# Tuning a minibinder against a GntR-type protein

The target, an HTH gntR-type domain-containing protein from Actinomycetes (possibly one domain of it): MSRAPRYQVIYDDLVSQIRAGALSKDSRLPGETELAKQYGVSRMTVRQALDLLESERFVIRRQGSGTFVSDHAEHGRRLNRLRSFADEIADTGGTASSRVVRCETAPASAEVAEAFGIAEGDLTNRLTRVRLIGGVPAALQDAWVPYSAAPSLSREPLVDDSLYRTLTKRFGVELRYADQSMVAVLLDAEQADLLGTQPGRPALEIHRTTYGSRGEVVEFTTSWTLPEFPFLMRIDAE

The starting 79-residue binder: SDDSAGKLKIKFSNAPFDSDDNEEVQAFLAQVAFEALLKGLTAEEALEKLRELSEESDVDFDVTQESDNTLRVRKRDRS

A model of the two together, with the target as the first chain:
């Protein structure tokens, strides 16, 4: 109550109007000058609010045409909720980062071989990372990619610190849909050590199988996500 | 199996890779999975909770029981 930033008040009000349908999909927002007049603030304050709305995909700026409610405004609301929740828990900067534990060519285990439809022992890429939000460990991810899909994955750093962007941009892999299964488990000693916490802490164990355009498996990941970060799975893919 | 004996498994199948709606569904699934671990929910009790969450939210999904300890979830398009 003491002092909400003025741009936050504008942001909240515009989000409310989008949710209520008063600002419908593809409709054009008033310009910055008109919004500044409506809210009794500077144009710079309005620009801050619109920048936040755009970063969370509630609106899209079309160069020379103005600002429009996104085709995916409902999705932007969900992304905003994910960011807000993560920021509240990891409020030391909110920046996503990772620590690479392992990035190597490895023989497929029985489970990985079954998931890929290859022989046990066939070559795969294995990428194990701890994902951090604001410097705080949030998830341990153990990803496998068939060697044939990404023959040199381990030889260069990831594109933008993203496995999926590396697969699509460097290797031309299409990512079409995924199957996931999840079980709440208690962390074992190795998982807890990597995550900077104690064994026996609850975490969400997730198995994700990602499919390409021909229905082929292109990625299989097992992850352990700490309870404070239940929404990280999609954000981690970026 | 012994690895997951008594543990609730929730499958979220055939999700379009680029759909942001998936995260909200996954958050509800995570909530029920943790509750099942901590309170010992049966698959039938978890099914009921997921259906309640679906009815109370703007995210619509179908839940079916696949086995004694496994639920399958599929997101529905609202029309």

At the site, the binder's first strand pairs with a target strand through Ala178, Gln180 and Met182. The following loop lies against target Tyr164, and the first helix covers a hydrophobic patch around target Met182, Ala184 and Leu204, with target Arg78 and Arg234 offering salt bridges.

All structures here are modeled, and every effect on binding is an estimate that no experiment has tested. Each mutant is made from the working design, meaning the best so far. Residues belong to the binder unless labeled as the target's.

## The paired strand and the helix beside it

The first mutant combines Ile10 to Leu with Asp58 to Pro. Ile10 pairs its backbone with target Met182, and Asp58 forms a salt bridge with target Arg78. Predicted affinity is severely compromised. No reliable pose emerges; leucine's lower strand preference or proline's rigidity and missing charge could be responsible.

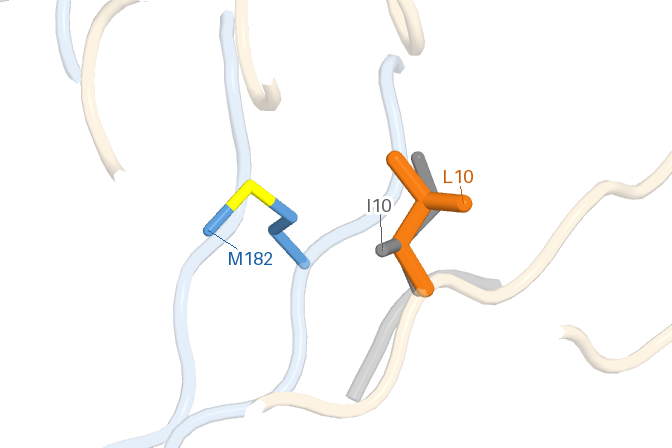
Ile10 to Leu, overlaid on the earlier pose beside target Met182, with the old side chain gray, the new one orange and the target blue. The close-ups each come from a single predicted structure, whose polar contacts are dashed; the text goes by what most predictions agree on, which may be fewer bonds.

Next come Phe12 to Leu and Ser19 to Gln. Phe12 pairs with target Gln180, while Ser19 has no stable partner. Modeled binding comes out about level with the working design, so neither is kept. Leu12 preserves the backbone hydrogen bond, suggesting that the pairing needs no aromatic ring.

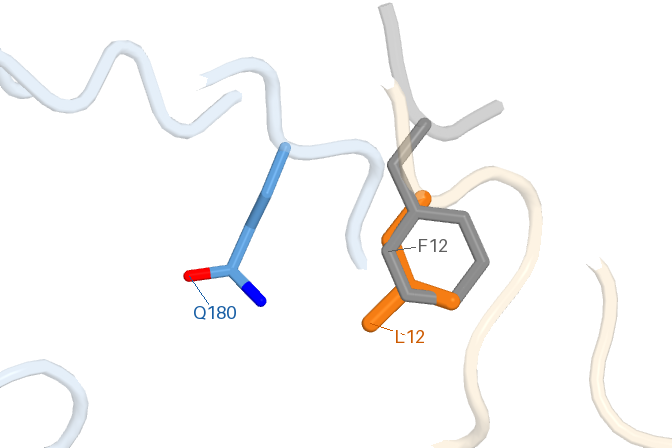
Phe12 to Leu beside target Gln180.

Phe12 to Met revisits that position along with Phe34 to Leu, where the ring spans target Ala184, Pro202, Ala203, Leu204 and Pro227. In terms of predicted binding, this is an improvement, and both mutations enter the working design. Met12 keeps the pairing, Leu34 contacts just target Leu204 and Pro227, and Ala30 now reaches target Leu204. A smaller residue may let the helix settle better, though either mutation could deserve the credit.

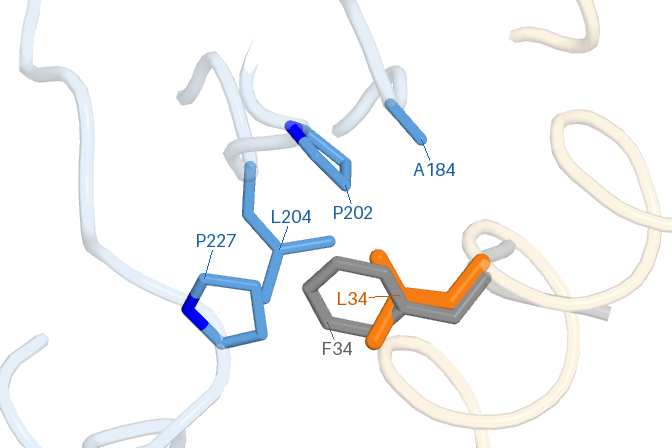
Phe34 to Leu among target Ala184, Pro202, Leu204 and Pro227, with the old binder overlaid on the new pose.

Now take Asp18 to Gly, Leu29 to Ile and Gln31 to Glu. Only Leu29 has a steady partner, target Met182. With these mutations, the modeled association seems to hold, and the working design stays. Ile29 keeps that contact and Glu31 bridges to target Arg78, but Gln26 loses its hydrogen bond to target Gln180, perhaps canceling any benefit.

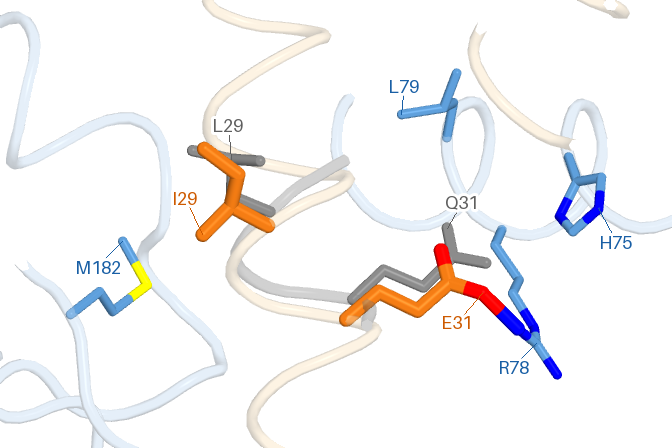
Gln31 to Glu and Leu29 to Ile with target His75, Arg78, Leu79 and Met182.

Leu8 grazes target residues 182 to 184, Lys9 rests on target Ser181, and Glu24 currently has no lasting contact. Introduce Leu8 to Ala, Lys9 to Arg and Glu24 to Ile, and you get a steep decline in predicted binding. The binder cannot be placed with confidence. Trimming Leu8 might loosen the strand, but the three effects are inseparable.

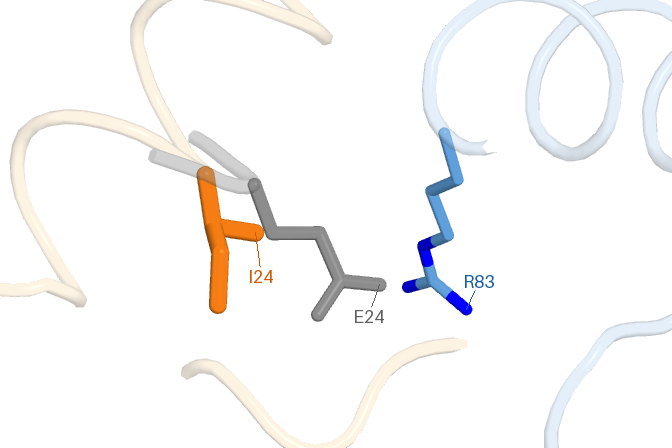
Glu24 to Ile near target Arg83, overlaid on the earlier pose.

## Along the helices

Leu29 to Asn changes a residue lying against target Met182, and Asp58 to Ala one that now lacks a partner. Computed affinity is badly compromised, and no dependable pose remains. Since isoleucine is tolerated at 29, a likely cause is the cost of burying a polar amide against methionine.

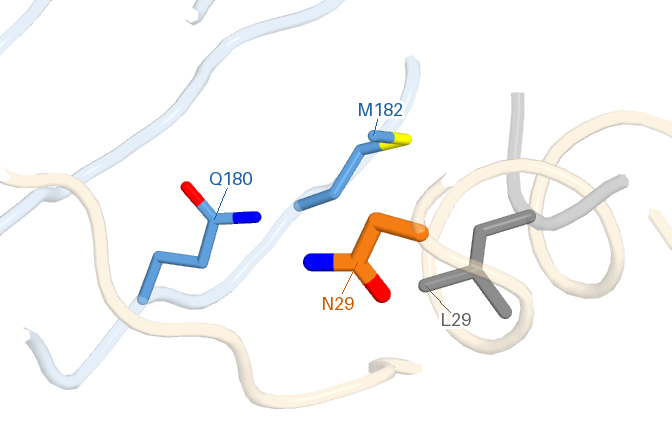
Leu29 to Asn near target Gln180 and Met182, overlaid on the earlier pose.

Gln26 to Tyr comes with Leu53 to Ser. Gln26 hydrogen-bonds to target Gln180 and touches target Met233; Leu53 makes no consistent contact. The binding prediction shows rough parity, so neither is adopted. Tyr26 reproduces both interactions, which may explain the tie.

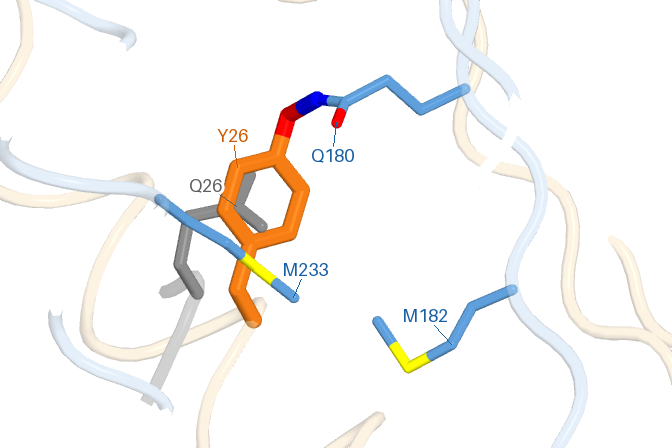
Gln26 to Tyr with target Gln180, Met182 and Met233.

Phe28 to Glu and Glu56 to Pro replace two residues without steady target contacts. For predicted binding, this is a long step backward. Neither replacement engages the target, yet the pose shifts. The cause may lie within the binder, since proline disrupts helices and Phe28 could support the fold.

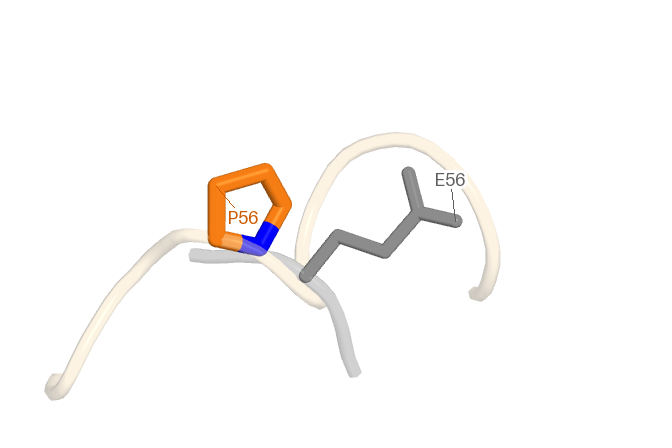
Glu56 to Pro, with the old binder overlaid on the new pose and no target residue close enough to draw.

Another mutant takes Phe28 to Trp, Glu35 to Arg and Glu56 to Ala, all positions without a regular partner. The modeled association seems to deteriorate sharply. The binder shifts again, and of the three only Ala56 even brushes the target, at Arg77. These contacts do not explain the loss.

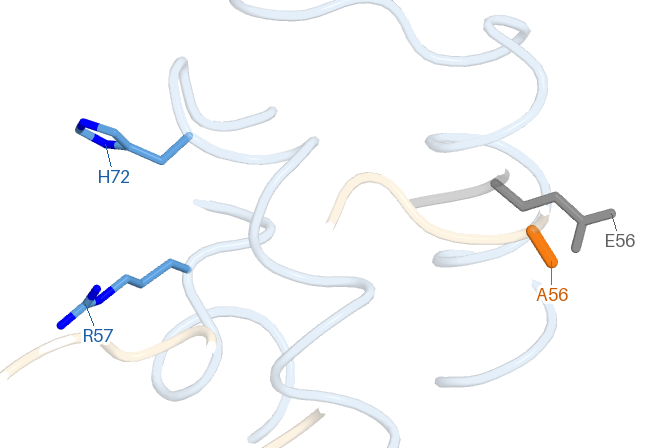
Glu56 to Ala with target Arg57 and His72.

## The strand's ends and neighboring surfaces

Ser13 lightly touches target Ala178 and Asp179, while Glu35 has no firm contact. Introduce Ser13 to Glu and Glu35 to Lys, and predicted binding falls steeply. There is no trustworthy pose to inspect. Repulsion between Glu13 and target Asp179 is plausible, although the charge reversal at 35 could also matter.

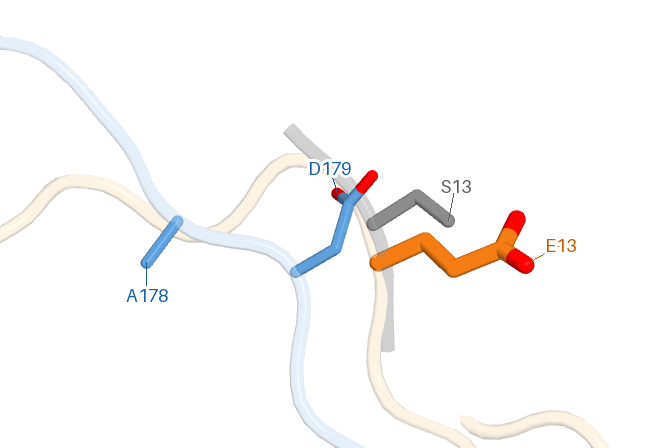
Ser13 to Glu beside target Ala178 and Asp179.

Consider Ser4 to His with Asn14 to Leu. Ser4 has no stable contact, and Asn14 makes backbone hydrogen bonds with target Ala178 and Asp179. Predicted affinity is improved, and both are carried forward. His4 lies against target Val183 and hydrogen-bonds to target Glu205. Leu14 still pairs with target Ala178 and adds packing there and on target Arg208. Ala15 loses its backbone bond, but Ser13 now bonds to target Asp179 and Phe17 packs more extensively. Better anchoring at either end of the strand may explain the gain.

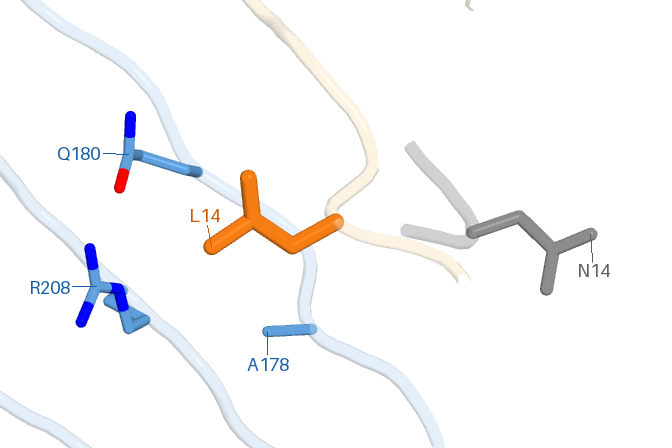
Asn14 to Leu with target Ala178, Gln180 and Arg208, the old binder overlaid on the new pose.

Leu29 to Ala and Ala30 to Trp alter residues touching target Met182 and Leu204, respectively. The computed result is a loss of binding relative to the working design. Both contacts persist, and Trp30 also reaches target residues 225 to 227 and target Met233, but Leu14 leaves target Arg208. Perhaps the bulky ring displaces the binder a little, or alanine underfills position 29.

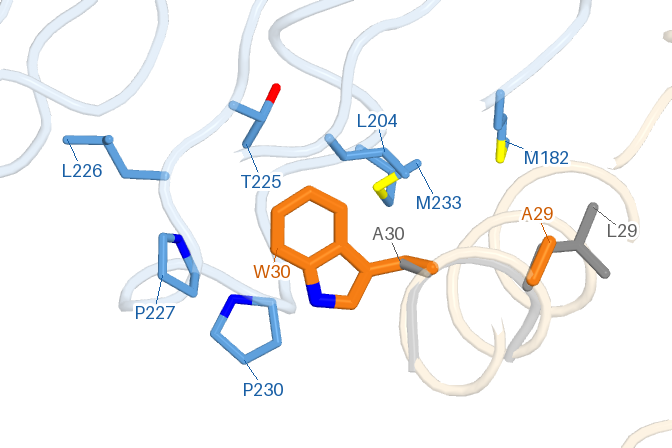
Ala30 to Trp and Leu29 to Ala among target residues including Met182, Leu204, Pro227 and Met233.

Phe17 to Tyr is paired with Glu35 to Asn. Glu35 remains unengaged, whereas Phe17 nestles among target Tyr164, Leu175, Tyr177, Ala178 and Thr210 and pairs with target Arg176. In terms of predicted binding, this is a large step backward. The pose moves, Tyr17 retains only target Tyr164, and Leu14 trades its packing partners for target Gln180. The pocket may have no place for a hydroxyl, though position 35 again confounds the reading.

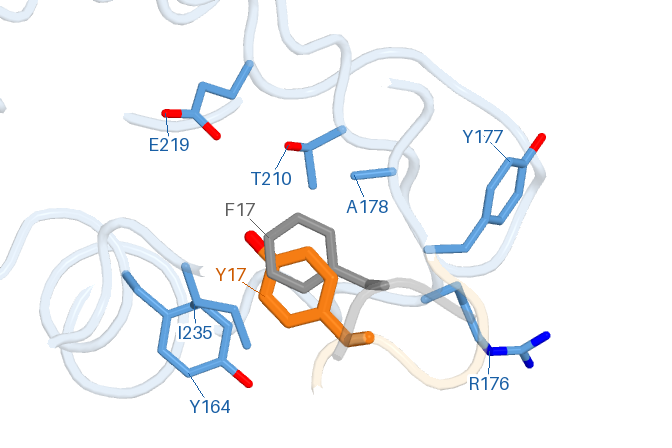
Phe17 to Tyr with target residues including Tyr164, Arg176, Tyr177, Ala178 and Thr210.

## The hydrophobic patch and its charged rim

Ser13 to Thr, Gln31 to Glu and Ala33 to Val come together. Ser13 bonds to target Asp179, Gln31 has no fixed partner, and Ala33 only skims target Met182, Ala184 and Leu204. The modeled association seems to improve, making this the working design. Thr13 keeps the hydrogen bond, Glu31 bridges to target Arg78, Val33 sits against target Met182 and Ala184, and Phe28 meets target His75. Fuller packing and threonine's strand preference may help. The same salt bridge appears in an earlier neutral mutant, so its contribution is uncertain.

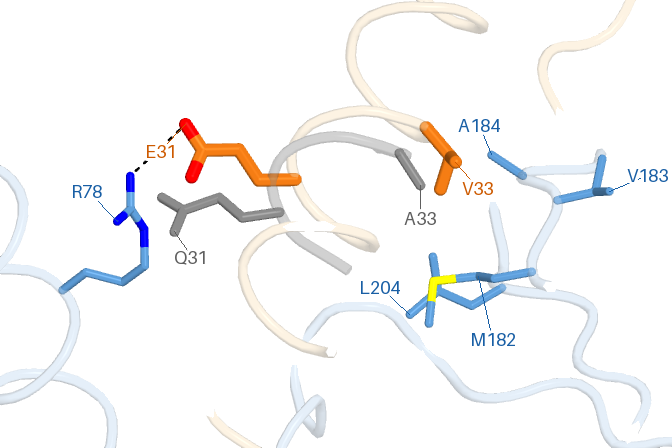
Ala33 to Val and Gln31 to Glu with target Arg78, Met182, Val183, Ala184 and Leu204.

Asp20 has no persistent contact, while Leu37 covers target Ala184 and Val185. Introduce Asp20 to His and Leu37 to Ala, and you get a decline in expected binding. Ala37 scarcely reaches target Ala184, and Lys7, Lys9 and Glu23 also lose interactions. Leucine's length probably helps seat this end of the helix.

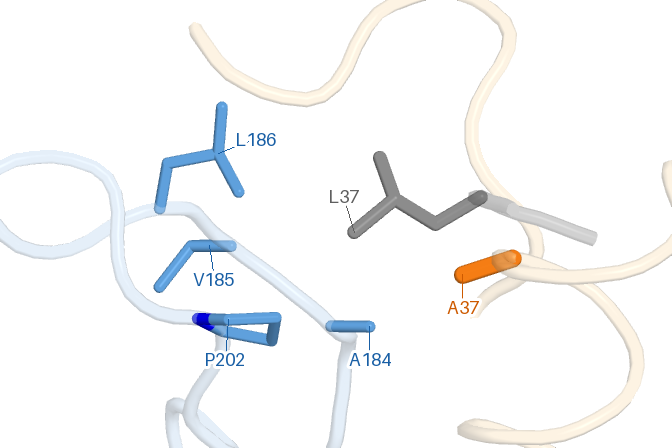
Leu37 to Ala with target Ala184, Val185, Leu186 and Pro202.

Asp20 to Arg changes the same loop position, alongside Glu23 to Asp. Glu23 touches target Met233 and holds target Arg234 through packing, a salt bridge and a bond to its backbone. Predicted affinity is essentially unaltered, so neither is kept. Asp23 retains the packing and salt bridge with target Arg234, which may suffice even with Arg20's like charge nearby.

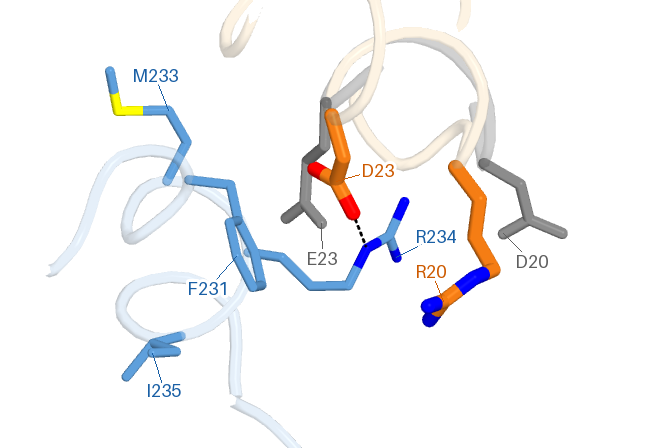
Glu23 to Asp and Asp20 to Arg with target Phe231, Met233, Arg234 and Ile235.

## The whole interface

The best design, predicted to bind far better than the start, carries His4, Met12, Thr13, Leu14, Glu31, Val33 and Leu34: SDDHAGKLKIKMTLAPFDSDDNEEVQAFLAEVVLEALLKGLTAEEALEKLRELSEESDVDFDVTQESDNTLRVRKRDRS

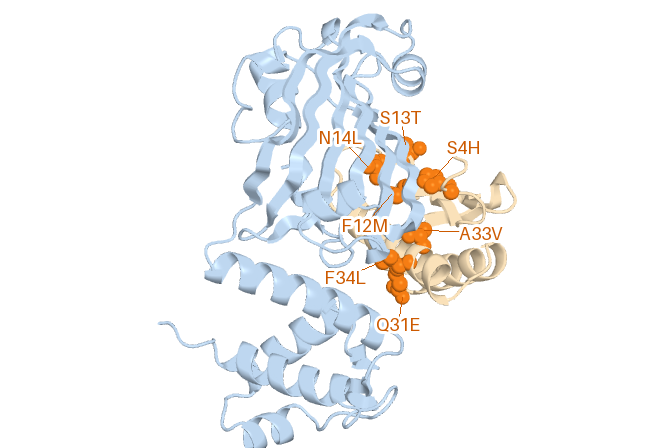
The final complex, target pale blue and binder pale orange, with side chains that differ from the start as orange spheres.

The predictions favor backbone pairing through positions 10, 12 and 14, supported by histidine at 4, a small hydroxyl side chain at 13, leucine at 14 and phenylalanine in the pocket at 17. On the helix, they favor medium aliphatic residues at 29, 33, 34 and 37, a small one at 30, a hydrogen-bonding one at 26, and acids at 23 and 31 facing target Arg234 and Arg78.

Because every mutant combines changes, the warnings are tentative. The predictions argue against an acid at 13, tyrosine at 17, a polar or tiny residue at 29, bulk at 30, shortening Leu8 or Leu37, and proline at 56 or 58. They also favor leaving Ile10, Phe28 and Glu35 alone, since every mutant that alters one is predicted to bind far worse.